Scientist: How does an antibody grip a site rich in arginine and lysine, whose side chains pair charged tips with long, greasy stems? The target is a winged helix-turn-helix transcriptional regulator from an Anaerolineae bacterium: MGRKASVDRIQEIGKFVERHPGCKPTDVARELGLKPSAVTRSLPAVEDAGILLYEDKKGGLWPFGKQR

The starting antibody Fv is: VH: EVQLVQSGAEVKKPGASVKVSCKASGYTFISYPMYWVRQAPGQGLEWIGEIEPVLNETNFNEKFKSRATLTVDTSTSTAYLELSSLRSEDTAVYYCARGDTLDYWGQGTLVTVSS VL: DIQMTQSPSSLSASVGDRVTITCKASQNVEDFLAWFQQKPGKAPKGLIYSASSLYSGVPSRFSGSGSGTDFTLTISSLQPEDFATYYCQQYYGDSVTFGQGTKVEIK

Folding the sequences together gives this model.
């Protein structure tokens, strides 16, 4: 009980990055109404849910397979 | 419609504890952290802390960390603030508010601490 | 903690006036800045989030601007229902902080 909503937020983060490759954690936070640390803190859980991400040298978030 | 309905006013003596409830409706309770903010008479807004309801993770203003306890009951969609060792300067209206942007607020609970 | 300082602390204005309230952060909060309106005896109500985005149902005479450390709330033509106290709030940091408030009074 309770994990479904956290999973839903984690899925929303992953979906946003998939739709906006190269976005910053702050872009995600802005869209979803979260403080930036909530997004950053959630990134390991996003990967555990199967949405693999990496961060470029400018802080942009990318799904694997859409590298620059 | 999102609603946050808080428990009624309390009168307490110094040294006592108070527990304020905040019942949420109109949204998925566990999807948002719940914030607690207070306002002393004639003063501004002061953040107390927040609780993330899935893992019961809390984050506190250092001023309150030793005296404040935040809990949730997800089966009733209710958040609680307990503040112990009350002093007269704790007299305030206590609010719950939803999410990191504080987009919905409860009606407030007046806690009066007097001898 | 990130300190938020509002200016002015209070102001007197007439219906129809343009009102400008500023909020300064002690460090960069990007655009993670919200504005609230509070009337006596009532809970605060959200006006603006992300520095410039209006909450649903908020009249278009309210606008927000700024990023980084300097932010402005503007009421383009003050209405009788706009006499209230206004607060800014940063949610960039892990600890949330509010400005001290700006009371807008009828002249």
């Amino acid at each position: 009980m309770g994990r479904k909503a956290s999973v839903d937020r984690i899925q929303e983060i992953g979906k946003f990055v998939e739709r906006h490759p190269g976005c910053k954690p702050t872009d995600v936070a802005r869209e979803l109404g979260l403080k930036p640390s909530a997004v950053t803190r959630s990134l390991p859980a996003v990967e555990d849910a199967g949405i693999l991400l990496y961060e470029d040298k400018k802080g942009g978030l990318w799904p694997f397979g859409k590298q620059r | 419609e999102v609603q946050l309905v808080q428990s009624g006013a309390e009168v307490k003596k110094p040294g006592a504890s108070v527990k304020v409830s905040c019942k949420a409706s109109g949204y998925t309770f566990i999807s948002y952290p719940m914030y607690w903010v207070r306002q002393a008479p004639g003063q501004g807004l002061e953040w107390i802390g927040e609780i993330e309801p899935v893992l019961n993770e809390t984050n506190f203003n250092e001023k309150f960390k030793s005296r404040a306890t935040l809990t949730v009951d997800t089966s009733t969609s209710t958040a609680y603030l307990e503040l112990s060792s009350l002093r007269s300067e704790d007299t305030a209206v206590y609010y719950c508010a939803r999410g990191d942007t504080l987009d919905y607020w409860g009606q407030g609970t007046l806690v009066t601490v007097s001898s | 903690d990130i300190q938020m300082t509002q200016s002015p602390s209070s102001l007197s204005a007439s219906v129809g006036d343009r009102v400008t309230i500023t909020c300064k952060a002690s460090q960069n909060v990007e655009d993670f800045l919200a504005w609230f309106q509070q009337k006596p005896g009532k809970a605060p109500k959200g006006l603006i989030y992300s520095a410039s985005s209006l909450y649903s149902g908020v009249p278009s005479r309210f606008s927000g601007s700024g990023s980084g450390t300097d932010f402005t709330l503007t009421i383009s033509s003050l209405q009788p229902e706009d006499f209230a106290t206004y607060y800014c709030q940063q949610y960039y940091g892990d600890s949330v902080t509010f400005g001290q408030g700006t009371k807008v009074e009828i002249k």

Colleague: All structures and outcomes here come from computed predictions, with no experiment to confirm them. Numbering is sequential along each chain; HC and LC mark the binder's heavy and light chains, and unmarked residues are the target's.

Initially, Lys35 is surrounded by HC Tyr35, HC Glu50, HC Asp100, LC Tyr91 and LC Asp94, while LC Asp31 and LC Phe32 meet the helix bearing Arg30. Each mutant is compared with its parent, the best design so far.

Scientist: What comes of LC aspartate 31 to glycine, LC phenylalanine 32 to methionine and LC serine 50 to proline?

Colleague: A predicted loss. Methionine keeps the ring's partners and proline rests against Arg30 and Glu31, but glycine gives up the Arg30 salt bridge. Hydrogen bonds from HC Tyr35 and HC Asp100 to Lys35 also vanish, so the added packing probably cannot repay the polar losses.

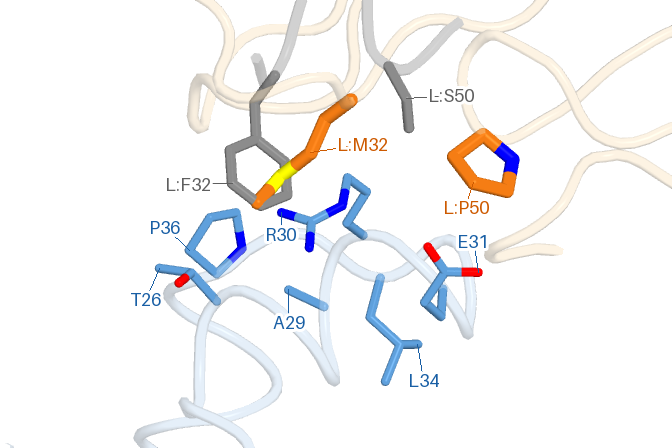
LC phenylalanine 32 to methionine and LC serine 50 to proline near Arg30 and Glu31, with old side chains gray, new ones orange and target residues blue. These views use one predicted model apiece and draw its polar contacts as dashes; the text goes by what most predictions agree on, which may be fewer bonds.

Scientist: And HC tyrosine 35 to glutamate, HC valine 54 to glutamine and LC glutamate 30 to asparagine?

Colleague: That mutant is a poorer predicted binder. HC Glu35 only grazes Lys35, where tyrosine made a hydrogen bond, and bonds to Ser37 and the Lys35 backbone disappear. New salt bridges elsewhere, to Arg9 and Arg41, apparently do not compensate.

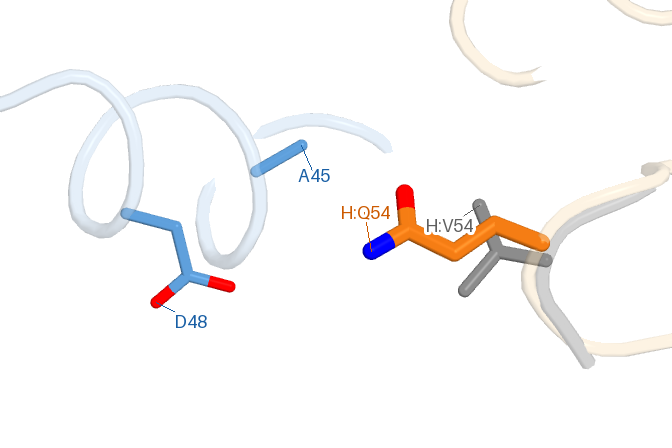
HC valine 54 to glutamine with Ala45 and Asp48, the parent overlaid on the mutant's pose.

Scientist: What about HC asparagine 59 to phenylalanine, LC aspartate 31 to tyrosine and LC phenylalanine 32 to valine?

Colleague: They are predicted to diminish binding sharply. No reliable placement emerges, so the new contacts are unknown. Removing both the acid that pairs with Arg30 and the ring spanning Thr26, Ala29, Arg30 and Pro36 is a plausible cause.

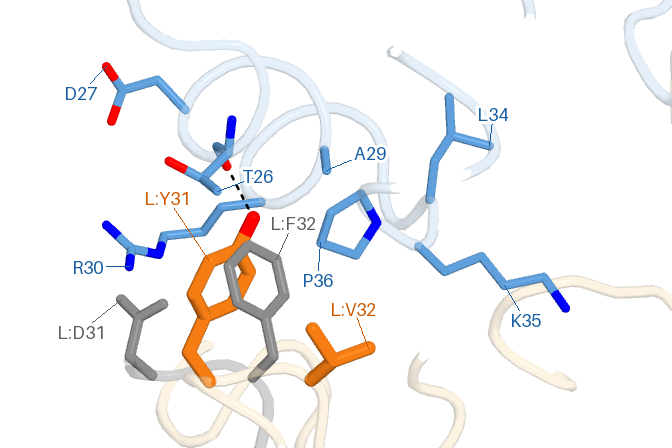
LC aspartate 31 to tyrosine and LC phenylalanine 32 to valine, with Thr26, Arg30 and Pro36.

Scientist: How about HC isoleucine 30 to leucine, HC aspartate 100 to tyrosine and LC glutamate 30 to aspartate?

Colleague: Far inferior by the score. HC Tyr100 lies against Arg9, Leu34 and Ala38 but lacks aspartate's hydrogen bond to the Lys35 backbone, and HC Tyr35 loses its bond too. A looser hold on that lysine may be responsible.

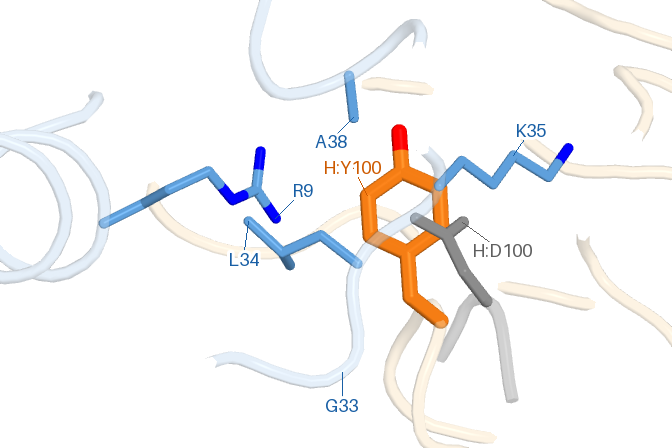
HC aspartate 100 to tyrosine, with Arg9, Leu34, Lys35 and Ala38.

Scientist: What follows from HC proline 33 to serine and HC threonine 101 to leucine?

Colleague: A predicted gain, making this the parent. HC Ser33 brushes Arg9, while leucine covers Gly33 as threonine did. A larger nonpolar group may suit the exposed backbone of a glycine, but the contacts change too little to explain the result.

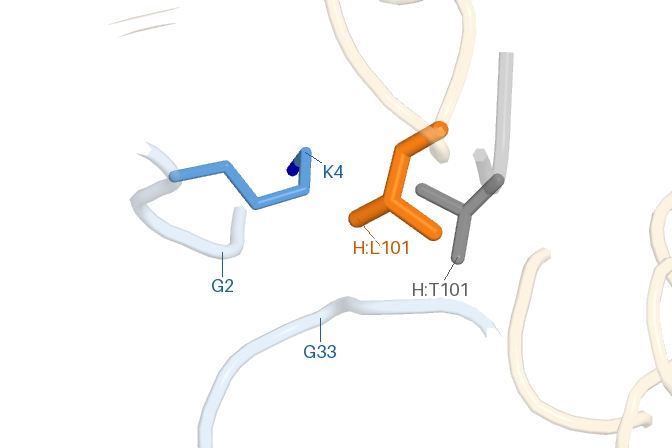
HC threonine 101 to leucine beside Gly33.

Scientist: And LC aspartate 31 to tryptophan, LC phenylalanine 32 to asparagine and LC tyrosine 92 to tryptophan?

Colleague: The predicted loss is large, and the complex cannot be modelled with confidence. Again the acid and ring facing Arg30 are replaced together, which suggests the pair matters without showing which member matters more.

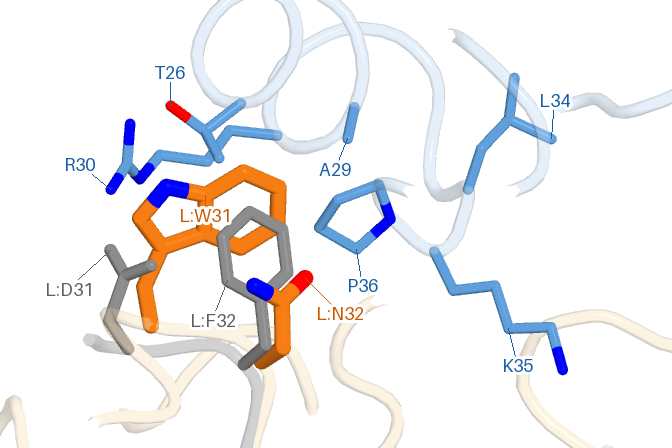
LC aspartate 31 to tryptophan and LC phenylalanine 32 to asparagine, overlaid on the parent's pose near Arg30 and Pro36.

Scientist: What about HC tyrosine 32 to phenylalanine, HC glutamate 52 to aspartate and LC tyrosine 92 to phenylalanine?

Colleague: This is a better predicted binder and becomes the parent. HC Asp52 forms a salt bridge with Arg9, which glutamate only skimmed, and LC Phe92 sits more firmly on Pro36. HC Val54 also meets Ile10, and HC Leu55 meets Arg41. Perhaps the shorter acid lets its loop settle closer, though no mutation is isolated.

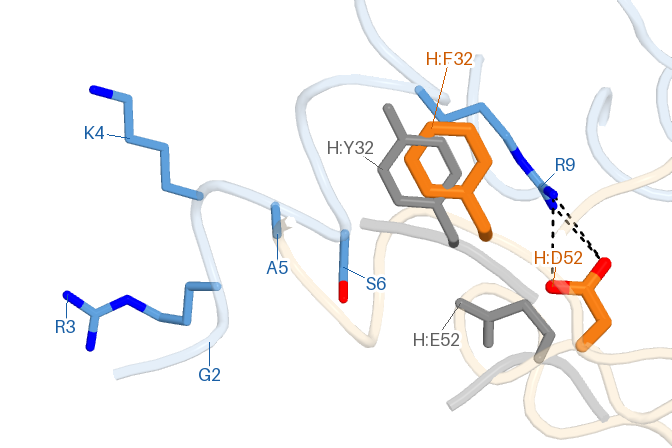
HC glutamate 52 to aspartate and HC tyrosine 32 to phenylalanine, with Ala5 and Arg9.

Scientist: How do HC serine 31 to glycine, HC proline 53 to leucine and LC valine 29 to isoleucine fare?

Colleague: They are predicted to boost binding, and all carry forward. HC Gly31 gains a faint contact with Ser6, while the other positions have no stable partner before or after. The contacts leave this gain unexplained.

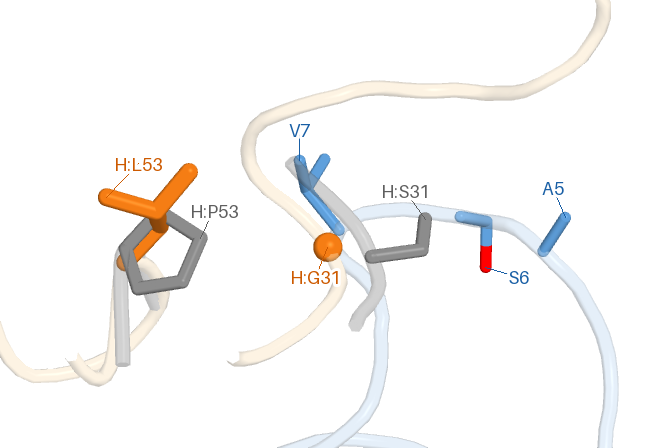
HC serine 31 to glycine and HC proline 53 to leucine, with Ala5, Ser6 and Val7.

Scientist: And HC asparagine 56 to serine, LC serine 95 to proline and LC valine 96 to tyrosine?

Colleague: Predicted binding is about level, so the parent stays. Tyrosine presses against Lys35, which valine hardly reached, and HC Glu50 pairs with Arg41. In what looks like a trade, LC Phe92 loses its Pro36 packing and LC Asp94 its hydrogen bonds to Lys35 and Ser37.

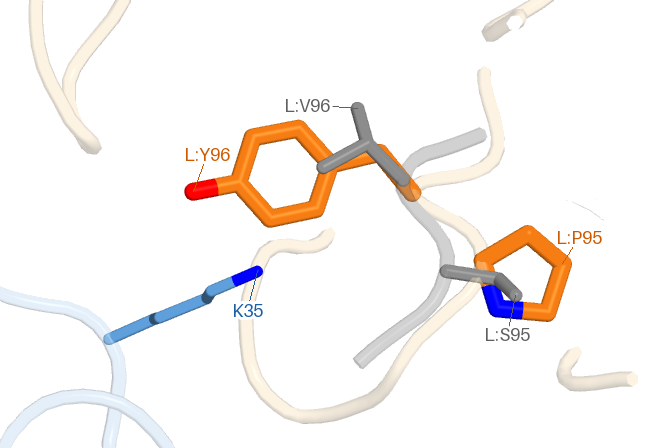
LC valine 96 to tyrosine and LC serine 95 to proline, with Lys35.

Scientist: Suppose LC valine 96 to tyrosine comes with HC methionine 34 to isoleucine and LC leucine 33 to valine?

Colleague: It roughly ties with the parent by the score and is not kept. Neither companion mutation engages the target. Tyrosine again gains packing on Lys35 while LC Phe92 loses it on Pro36.

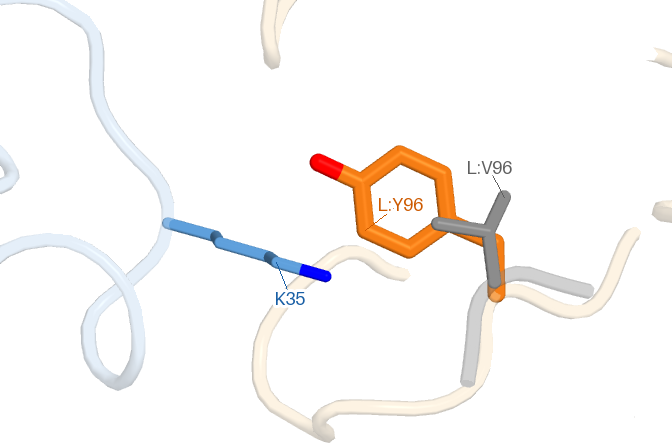
LC valine 96 to tyrosine beside Lys35.

Scientist: What of HC isoleucine 30 to threonine, HC phenylalanine 32 to leucine and LC phenylalanine 92 to tyrosine?

Colleague: There is no clear predicted change, and the parent stands. HC Leu32 drops the Ala5 contact, and LC Tyr92 only skims Thr26 and Pro36. The packing of those two phenylalanines seems dispensable in this combination.

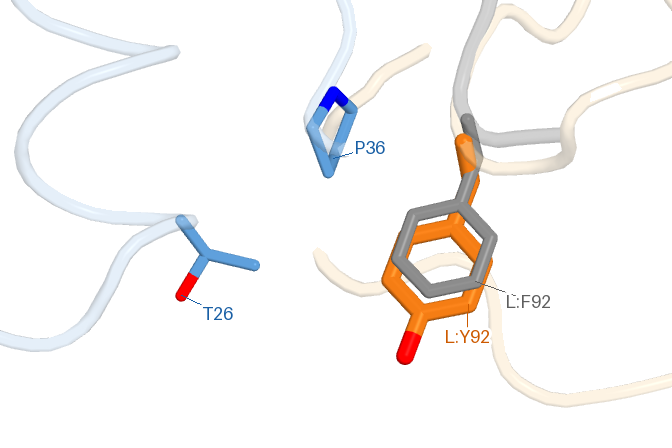
LC phenylalanine 92 to tyrosine, with Thr26 and Pro36.

Scientist: And HC glycine 31 to isoleucine, HC glycine 99 to alanine and LC glycine 93 to leucine?

Colleague: A much poorer predicted binder results. HC Ile31 reaches Asp8, but HC Asp100 loses its packing and hydrogen bond with Lys35, and HC Leu55 leaves Ser42. Glycine permits unusual backbone shapes and tight approaches, so any of these replacements might distort a loop.

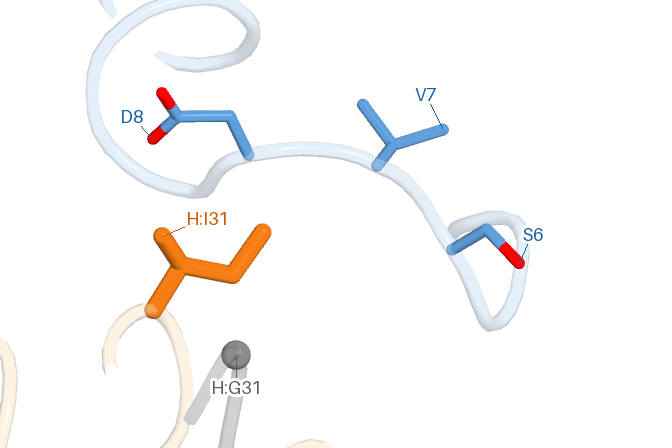
HC glycine 31 to isoleucine, with Ser6, Val7 and Asp8.

Scientist: How about HC isoleucine 30 to leucine, HC aspartate 52 to arginine and HC glutamate 57 to arginine?

Colleague: By the score this mutant is greatly inferior, and it has no dependable pose. In the parent, HC Asp52 pairs with Arg9 and Arg41, and HC Glu57 with Arg41. Reversing both charges probably turns attraction into repulsion.

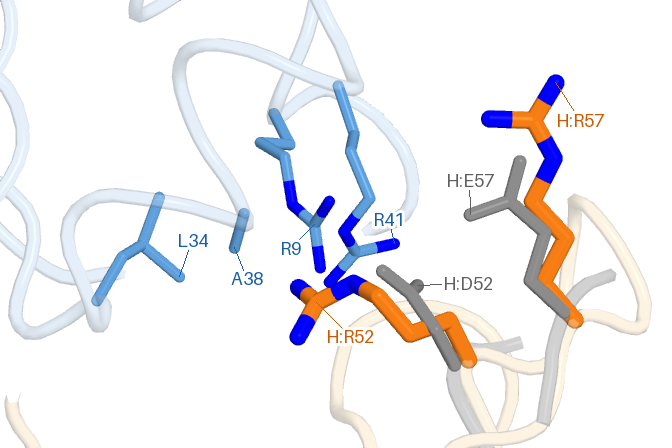
HC aspartate 52 to arginine and HC glutamate 57 to arginine, overlaid on the parent's pose near Arg9 and Arg41.

Scientist: What happens with LC glycine 93 to serine and LC valine 96 to tyrosine?

Colleague: The prediction is essentially neutral, leaving the parent in place. Serine loses glycine's faint touch on Lys35, while tyrosine leans on that lysine. The added packing may be offset as LC Phe92 slips from Pro36 and LC Asp94 loses its backbone bond to Lys35.

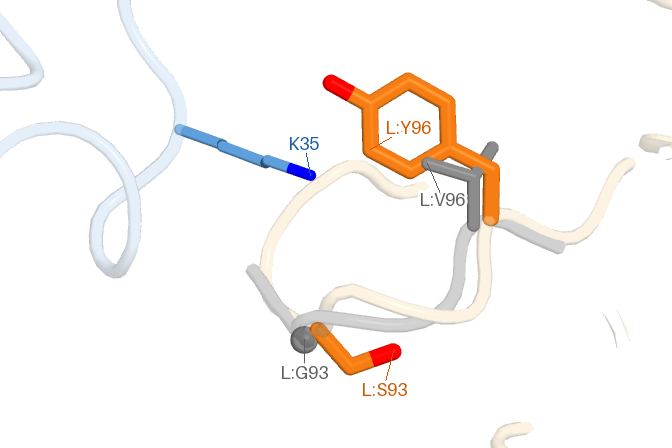
LC valine 96 to tyrosine and LC glycine 93 to serine, with Lys35.

Scientist: And HC threonine 28 to valine with HC glycine 31 to histidine?

Colleague: Predicted binding hardly moves, so neither is kept. Histidine hydrogen-bonds to the Ser6 backbone, while valine loses threonine's light contacts with Ala5 and Val7. HC position 31 can evidently accommodate a sizeable side chain.

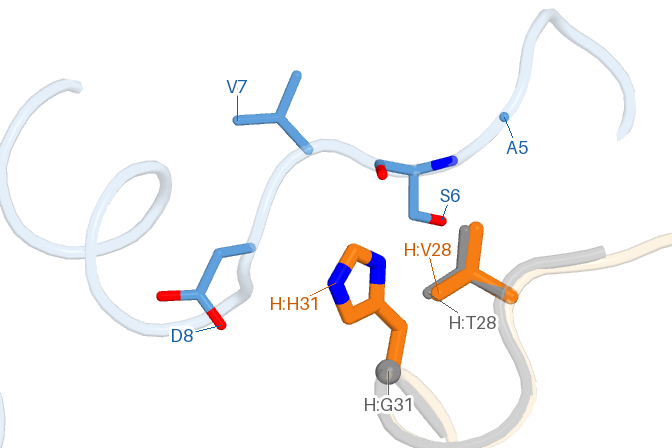
HC glycine 31 to histidine and HC threonine 28 to valine, with Ala5, Ser6 and Val7.

Scientist: Which design is best overall?

Colleague: The current parent, a far better predicted binder than the start, with a confidently modelled interface. It carries HC Gly31, HC Phe32, HC Ser33, HC Asp52, HC Leu53, HC Leu101, LC Ile29 and LC Phe92: VH: EVQLVQSGAEVKKPGASVKVSCKASGYTFIGFSMYWVRQAPGQGLEWIGEIDLVLNETNFNEKFKSRATLTVDTSTSTAYLELSSLRSEDTAVYYCARGDLLDYWGQGTLVTVSS VL: DIQMTQSPSSLSASVGDRVTITCKASQNIEDFLAWFQQKPGKAPKGLIYSASSLYSGVPSRFSGSGSGTDFTLTISSLQPEDFATYYCQQYFGDSVTFGQGTKVEIK

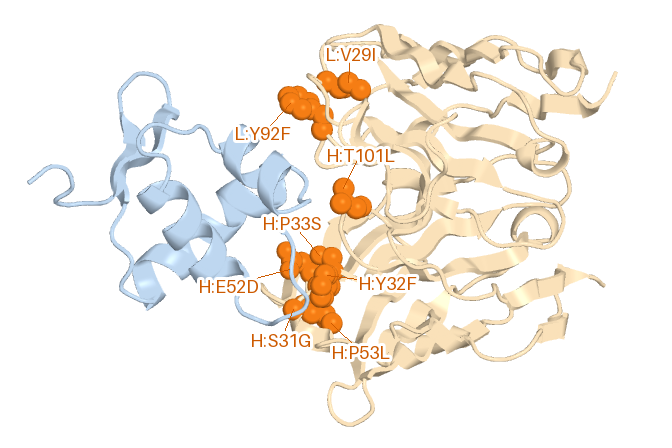
The final complex, target pale blue and binder pale orange, with side chains that differ from the start as orange spheres.

Scientist: So what does this target want from a binder?

Colleague: The predictions favor acids at its charged tips and nonpolar groups along their stems. Around Lys35, that means salt bridges from HC Glu50 and LC Asp94, hydrogen bonds from HC Tyr35 and HC Asp100, and the ring of LC Tyr91. Arg30 takes the acids LC Glu30 and LC Asp31 beside aromatic LC Phe32. The Arg9 and Arg41 patch suits HC Asp52 and HC Glu57, flanked by nonpolar HC Val54 and HC Leu55. HC Leu101 covers Gly33, and LC Phe92 covers Pro36.

They disfavor arginines facing the target's arginines, replacing LC Asp31 and LC Phe32 together, enlarging several loop glycines at once, and trading the heavy chain's hydrogen bonds to Lys35 for contacts elsewhere. Because the mutations come in groups, these preferences are firmer for clusters than for single residues.